Editing a minibinder against a bacterial ferredoxin-type protein

The target was a bacterial 4Fe-4S ferredoxin-type domain-containing protein.

Target sequence: MSKNGILIDYQYCTGCRSCEVACRNEKKIPKDKWGIKMTEVGPFNVEGDKWEWNFVPVPTQLCDLCEDRLAKGEKAACALHCLGQCMEIGPIEELAKKAAEKGTRVAVFLP

Starting binder sequence: GLSKKEKIKIYKKRIKELQELRYKALDEGDIDKAREIHHELDYLYYKIMKVMGFKVDYKYYIQ

This is the structural model for those sequences.
């Protein structure tokens, strides 16, 4: 039996925080906690004209992968409101294949 | 005035345009331009979430 996870294709994330707000609203999470928390890496110069500047939404232990919404055929709250359309929930083996195909700046989480 | 749906459509279009310009600036190593675009994006992120009816604080988006 496959476990579900969440794929974050963060090459397309520009830090809008919609995932944080939508998740908090959906799960009634207090203001000082997060079901998913956007983190910032950089900006810093790597070499020459090459820069590191990424935003990575990271699910926390409060994340249940929106199982109730998915059971109704609805998208997870974070994915529905993602302005970069960078999130997918599914079986971990399928997400791992997709991550390999994308090749860069992608993470798969098991919250 | 514009409807809620029309505002969201306009904001999403502008956000997408700026996201592409930000990626281009960053790919070219123009970090100052990328920062400038990012600040404009933060304002639009606040506006679109507010129009969608989420309870958001402007301070959450500005740094």
């Amino acid at each position: 039996m496959s476990k579900n996870g969440i794929l974050i294709d963060y090459q397309y994330c520009t830090g809008c925080r919609s995932c944080e707000v939508a998740c908090r609203n959906e799960k009634k999470i207090p203001k000082d906690k997060w079901g998913i928390k956007m983190t910032e890496v950089g900006p810093f110069n790597v070499e020459g004209d090459k820069w590191e500047w990424n935003f990575v939404p990271v699910p926390t232990q409060l994340c249940d992968l929106c199982e109730d919404r998915l059971a109704k055929g609805e998208k997870a709250a974070c994915a529905l409101h993602c302005l970069g359309q960078c999130m997918e929930i599914g079986p971990i083996e399928e997400l791992a294949k997709k991550a390999a195909e994308k090749g860069t700046r992608v993470a798969v989480f098991l919250p | 005035g514009l409807s809620k749906k029309e505002k969201i459509k306009i904001y999403k279009k502008r956000i997408k345009e700026l996201q592409e310009l930000r990626y281009k600036a960053l790919d070219e190593g123009d970090i100052d331009k990328a920062r400038e675009i990012h600040h404009e994006l933060d304002y639009l992120y606040y506006k679109i979430m507010k129009v969608m009816g989420f309870k958001v604080d402007y301070k959450y988006y500005i740094q």

Nothing was measured experimentally; all structures and binding effects are computational predictions.

In the first trial, the variant with tyrosine in place of the binder's His38 was predicted to bind worse than its parent, the starting design. Histidine, in the second helix, lay against the target's Trp53 and Phe55. Tyrosine kept those contacts and added a hydrogen bond to the target's Gly15 backbone, but the binder's Gln19, Arg22 and Tyr23 lost interactions. The longer ring may have reached its new partner at the first helix's expense.

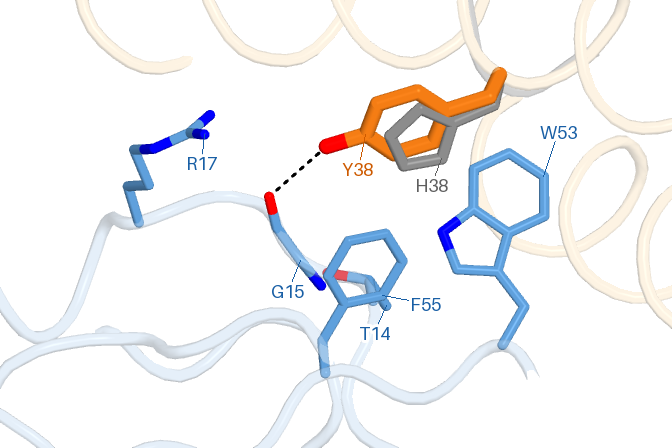
Tyrosine (orange) in place of the binder's His38 (gray), with target residues in blue, including Gly15, Trp53 and Phe55. Each close-up shows one of several predicted models, with close polar atoms joined by dashes; the text counts only contacts that most of the models share.

The second trial put glutamine in place of Glu28, methionine in place of Ala34 and serine in place of Phe54. Predicted affinity fell sharply, and the binder could not be placed reliably on the target. In the parent, Glu28 grazed the target's Asp49, Ala34 rested on its Trp53, and the loop residue Phe54 nestled among its Val21, Ala22, Asn25 and His81. Losing the phenyl ring or crowding the tryptophan could have been responsible, but neither edit was tested alone.

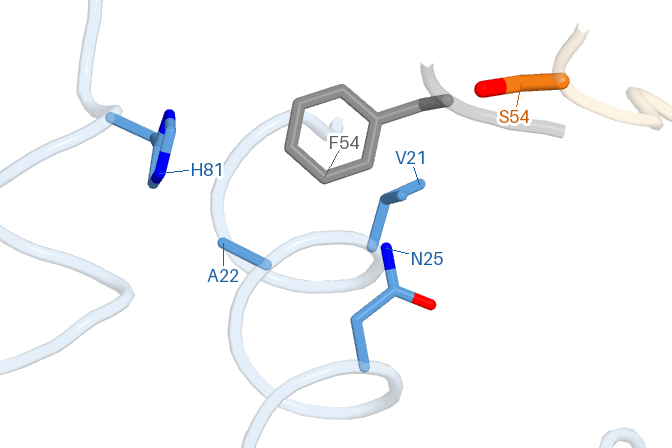
Serine in place of the binder's Phe54, with the target's Val21, Ala22, Asn25 and His81.

Judged against the parent, glutamine in place of Tyr23, phenylalanine in place of Val56 and arginine in place of Tyr61 together diminished predicted binding. Tyr23, in the first helix, had hydrogen-bonded to the backbone of the target's Gln11 and Tyr12 and leaned on its Tyr12 and Thr14, whereas glutamine hardly reached the surface. The edited loop positions kept their respective target partners, Val21 and Arg17. This suggested, without proving, that losing Tyr23 mattered most.

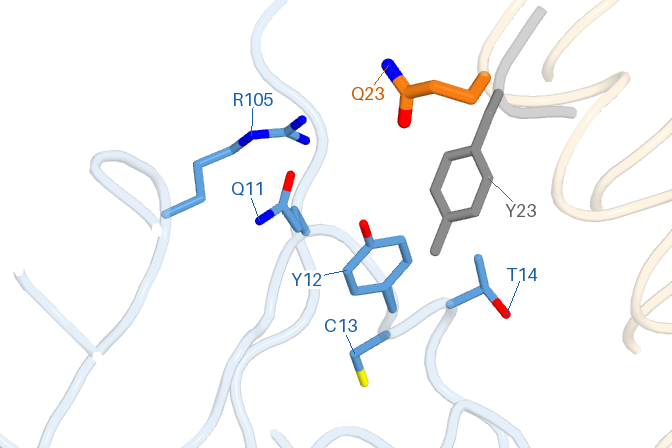
Glutamine in place of the binder's Tyr23, with the target's Gln11, Tyr12, Thr14 and Arg105.

With serine in place of Tyr60, modelled recognition of the target was poorer than in the parent. This loop tyrosine had lain across the target's Arg17 and Val21 and hydrogen-bonded to its Glu20. Serine offered only a backbone hydrogen bond to that arginine, and the binder's Val56 also lost contact. A small hydroxyl side chain apparently could not replace the ring's reach and surface.

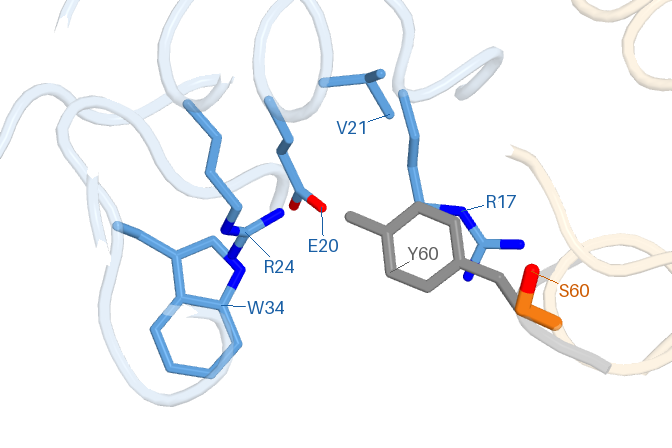
Serine in place of the binder's Tyr60, with the target's Arg17, Glu20 and Val21.

The variant with arginine in place of Lys12 was predicted to bind better. Lysine, in the first helix, had no lasting target partner, while arginine settled against the target's Gln85. The binder shifted, bringing its Lys16 and Gln19 onto the target's Tyr12, and Gln19 traded a hydrogen bond with the target's Thr14 for one with its Gln11 backbone. Since the charge was unchanged, arginine's longer reach and flat guanidinium group probably made the difference. This design became the parent.

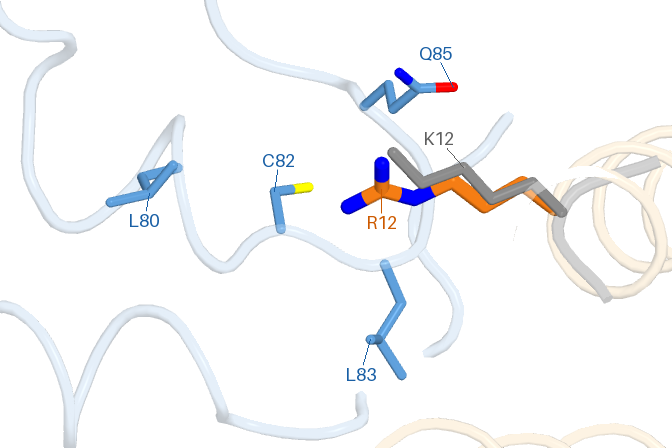
Arginine in place of the binder's Lys12, with the old binder laid onto the new pose near the target's Leu83 and Gln85.

The sixth trial introduced alanine in place of both Arg12 and Arg22, and phenylalanine in place of Leu26, all in the first helix. Computed affinity worsened greatly. Arg12 had touched the target's Gln85, while Arg22 had hydrogen-bonded to its Trp53 backbone and rested on its Phe55. Neither alanine held a contact, and the pose shifted. Phenylalanine still met the target's Trp51 and Trp53 but lacked leucine's backbone hydrogen bond to the former. Any of these losses could have contributed.

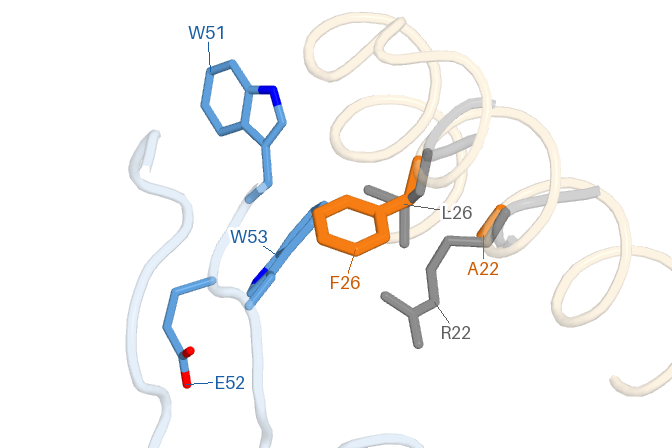
Phenylalanine and alanine in place of the binder's Leu26 and Arg22, with the old binder laid onto the new pose near the target's Trp51, Glu52 and Trp53.

Relative to the parent, arginine in place of Asp27 weakened predicted binding. This first-helix aspartate had only brushed the target's Asp49, Lys50 and Arg105. Arginine found no stable partner, and the binder's Arg12 and Lys16 lost contacts. Reversing the charge near the target's lysine and arginine may have been unfavorable, though such faint contacts explained little.

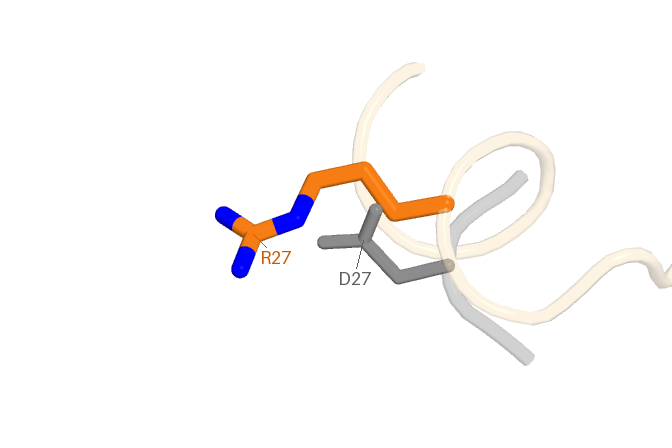
Arginine in place of the binder's Asp27, with the old binder laid onto the new pose.

With arginine in place of Glu28, predicted recognition was about equal to the parent's, and the edit was not kept. Either side chain, at the end of the first helix, merely skimmed the target's Asp49. Opposite charges might have paired there, but no salt bridge appeared, suggesting that the position was too peripheral to matter much.

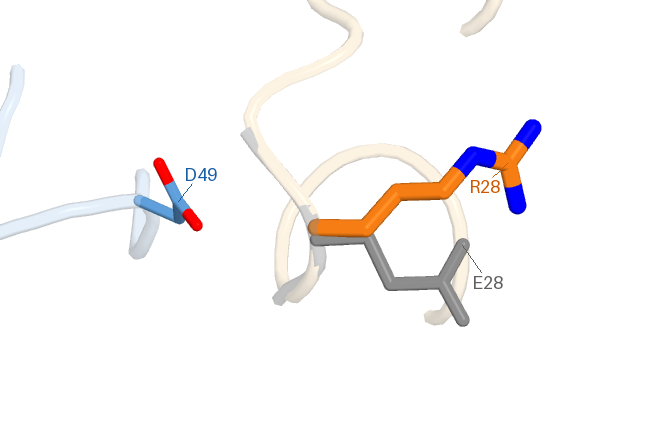
Arginine in place of the binder's Glu28, with the target's Asp49.

The variant with valine in place of Leu26 was predicted to bind far worse. Leucine had fitted against the target's Trp51 and Trp53, with a hydrogen bond joining its backbone to that of Trp51. Valine lost the bond and scarcely reached either ring. Both residues are hydrophobic, but valine is shorter and branches closer to the backbone, so this site seemed to require reach as well.

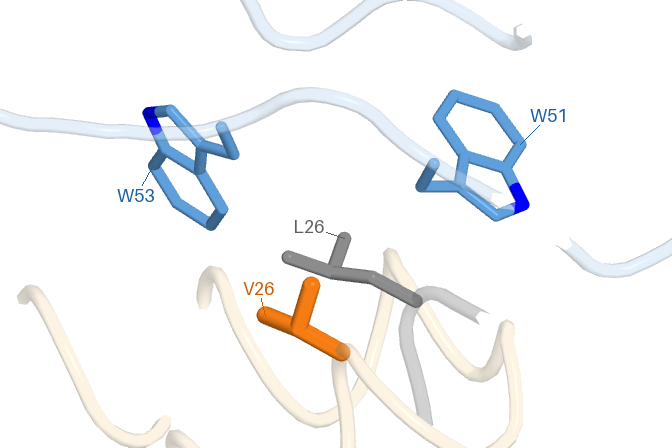
Valine in place of the binder's Leu26, with the target's Trp51 and Trp53.

The tenth trial put arginine in place of His38. Modelled affinity dropped steeply. Arginine preserved histidine's contacts with the target's Trp53 and Phe55 and added hydrogen bonds to the backbone of its Thr14 and Gly15. The contacts alone did not explain the loss. As with tyrosine, fitting a large side chain against that target loop may have cost more than the hydrogen bonding returned.

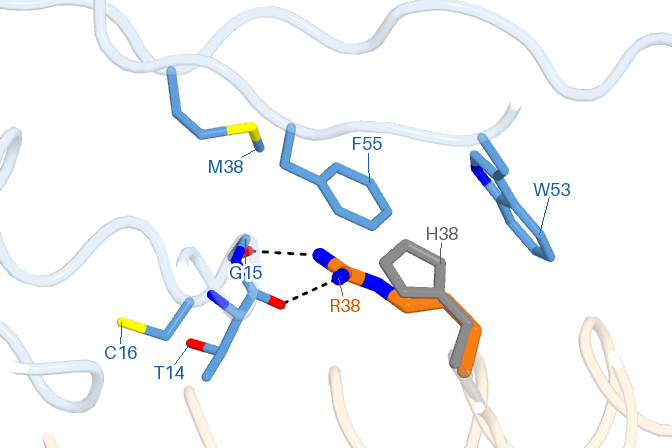
Arginine in place of the binder's His38, with the old binder laid onto the new pose near the target's Thr14, Gly15, Trp53 and Phe55.

Compared with the parent, arginine in place of Tyr23 reduced predicted binding. In this parent, the tyrosine lay against the target's Gln11 and Arg105 and hydrogen-bonded to its Asn54. Arginine met the target's Tyr12 instead, the pose shifted, and the binder's Arg12 and Lys16 lost contacts. Together with the earlier glutamine variant, this suggested that flexible polar side chains were poor substitutes for the ring.

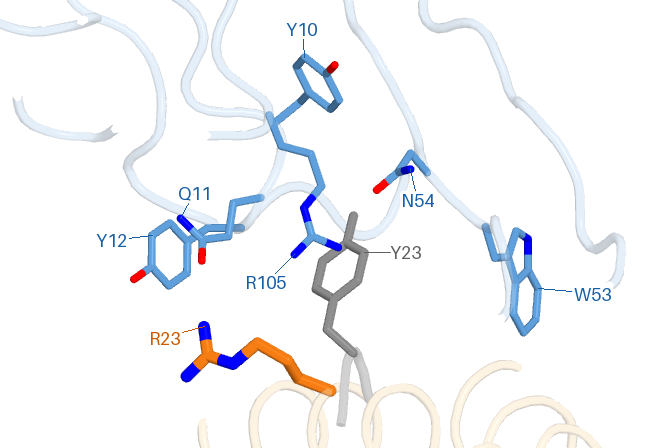
Arginine in place of the binder's Tyr23, with the target's Gln11, Tyr12, Asn54 and Arg105.

With aspartate in place of both Gln19 and Lys55, and glutamate in place of Asp57, computed recognition improved over the parent. Asp19 stayed against the target's Thr14 but gave up glutamine's hydrogen bonds to the target backbone. In the binder's loop, Asp55 formed a salt bridge with the target's Lys31, where lysine had made no lasting contact, while position 57 remained unengaged. The pose shifted, and the binder's Arg12 left the target's Gln85. The new charge pair was a plausible source of the gain, although no variant isolated it. All three edits passed into the new parent.

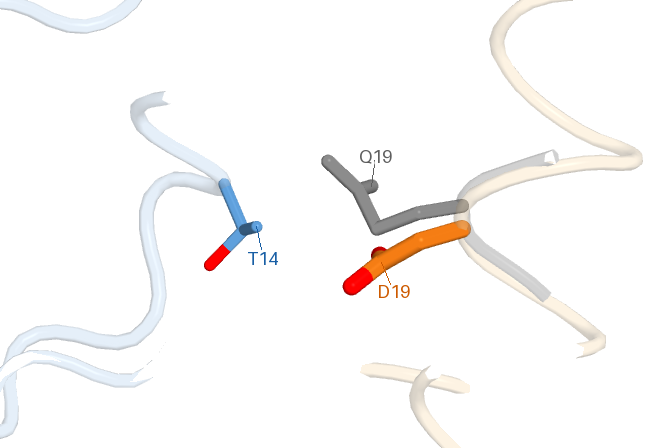
Aspartate in place of the binder's Gln19, with the old binder laid onto the new pose near the target's Thr14.

The variant with leucine in place of Ile31, tyrosine in place of Arg35 and alanine in place of Tyr45, all in the second helix, was predicted to bind much worse. Tyr45 had hydrogen-bonded to the target's Thr14 and covered its Gly15, Cys16 and Leu83; alanine reached only the cysteine. Binder positions 31 and 35 lost touch with the target's Trp53 and Pro43, respectively, and the loop's salt bridge disappeared. Removing Tyr45 was the most conspicuous change, but its share of the damage could not be separated.

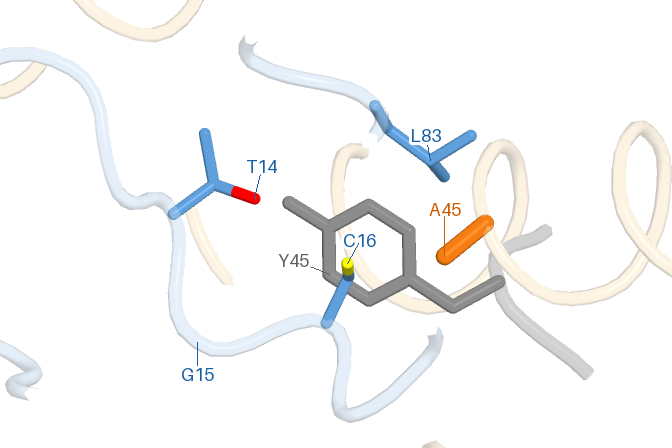
Alanine in place of the binder's Tyr45, with the target's Thr14, Gly15, Cys16 and Leu83.

The fourteenth trial put lysine in place of His38. Predicted affinity was roughly maintained, and the parent was retained. Like histidine, lysine lay against the target's Trp53 and Phe55 without bonding to its Gly15 backbone, which tyrosine and arginine had both done. Although the parents differed, this suggested that a bulky side-chain tip was more troublesome here than positive charge.

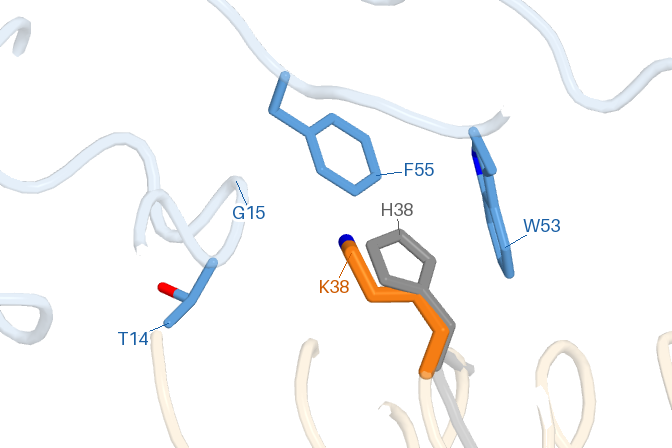
Lysine in place of the binder's His38, with the target's Thr14, Gly15, Trp53 and Phe55.

Judged against the parent, leucine in place of Ile31, arginine in place of His38 and aspartate in place of Tyr45 greatly diminished modelled binding. Leucine kept isoleucine's partners, and arginine again bonded to the target's Thr14 backbone. Aspartate lost tyrosine's hydrogen bonds and touched only the target's Cys16. A short, charged side chain probably suited this largely nonpolar patch poorly, but arginine alone had already been very costly in an earlier parent.

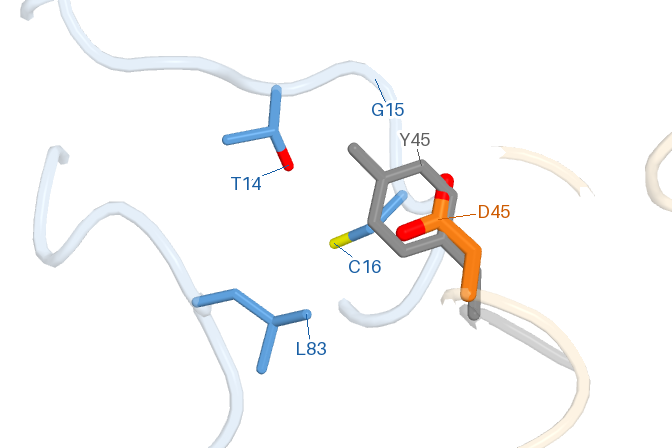
Aspartate in place of the binder's Tyr45, with the target's Thr14, Gly15, Cys16 and Leu83.

With valine in place of Arg35, methionine in place of His38 and phenylalanine in place of Tyr60, predicted recognition was far poorer than in the parent, and no dependable binding arrangement emerged. Arg35 had rested on the target's Pro43 and Trp53, and His38 on its Trp53 and Phe55. Tyr60 had hydrogen-bonded to the target's Glu20, Arg24 and Trp34, which phenylalanine's side chain cannot do. The missing hydroxyl, altered packing around the target's Trp53, or both could have been responsible.

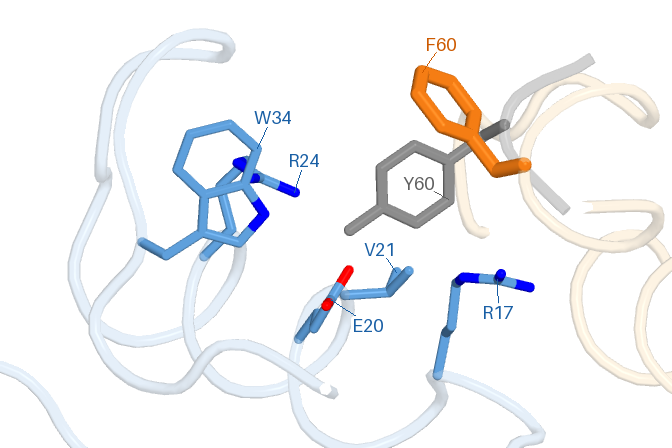
Phenylalanine in place of the binder's Tyr60, with the target's Glu20, Arg24 and Trp34.

The best design overall came from the twelfth trial and was predicted to bind far better than the starting design, with a confidently modelled interface. It carried arginine in place of Lys12, aspartate in place of Gln19 and Lys55, and glutamate in place of Asp57.

Final binder sequence: GLSKKEKIKIYRKRIKELDELRYKALDEGDIDKAREIHHELDYLYYKIMKVMGFDVEYKYYIQ

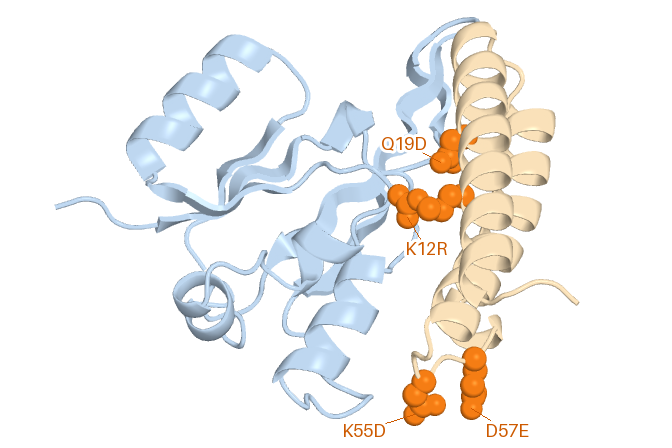
The whole final complex, with the target pale blue, the binder pale orange and side chains that differ from the start as orange spheres.

The predictions favored a binder that covered three areas of this target. Over the target's aromatic strand residues, Trp51, Trp53 and Phe55, lay the binder's Leu26, Gly29, Ile31, Ala34, Arg35 and His38, with leucine's reach preferred at position 26 and histidine or lysine at 38. The target's stretch from Gln11 to Cys16 was best served by tyrosines at binder positions 23 and 45, which supplied both ring surface and hydrogen bonds. Around the target's Val21, the favored binder loop carried aromatic Phe54 and hydrogen-bonding Tyr60, with acidic Asp55 facing the target's Lys31. Support for the choices at binder positions 45, 54 and 55 came only from contacts and combined edits. Arginine was favored over lysine at binder position 12, although its contact did not persist in the final pose.

The predictions argued against shortening the binder's Leu26, replacing its interface aromatics with small or flexible polar residues, reversing the charge at position 27, or placing tyrosine or arginine at 38. They generally favored preserving close packing, and an added hydrogen bond was no guarantee of better predicted binding.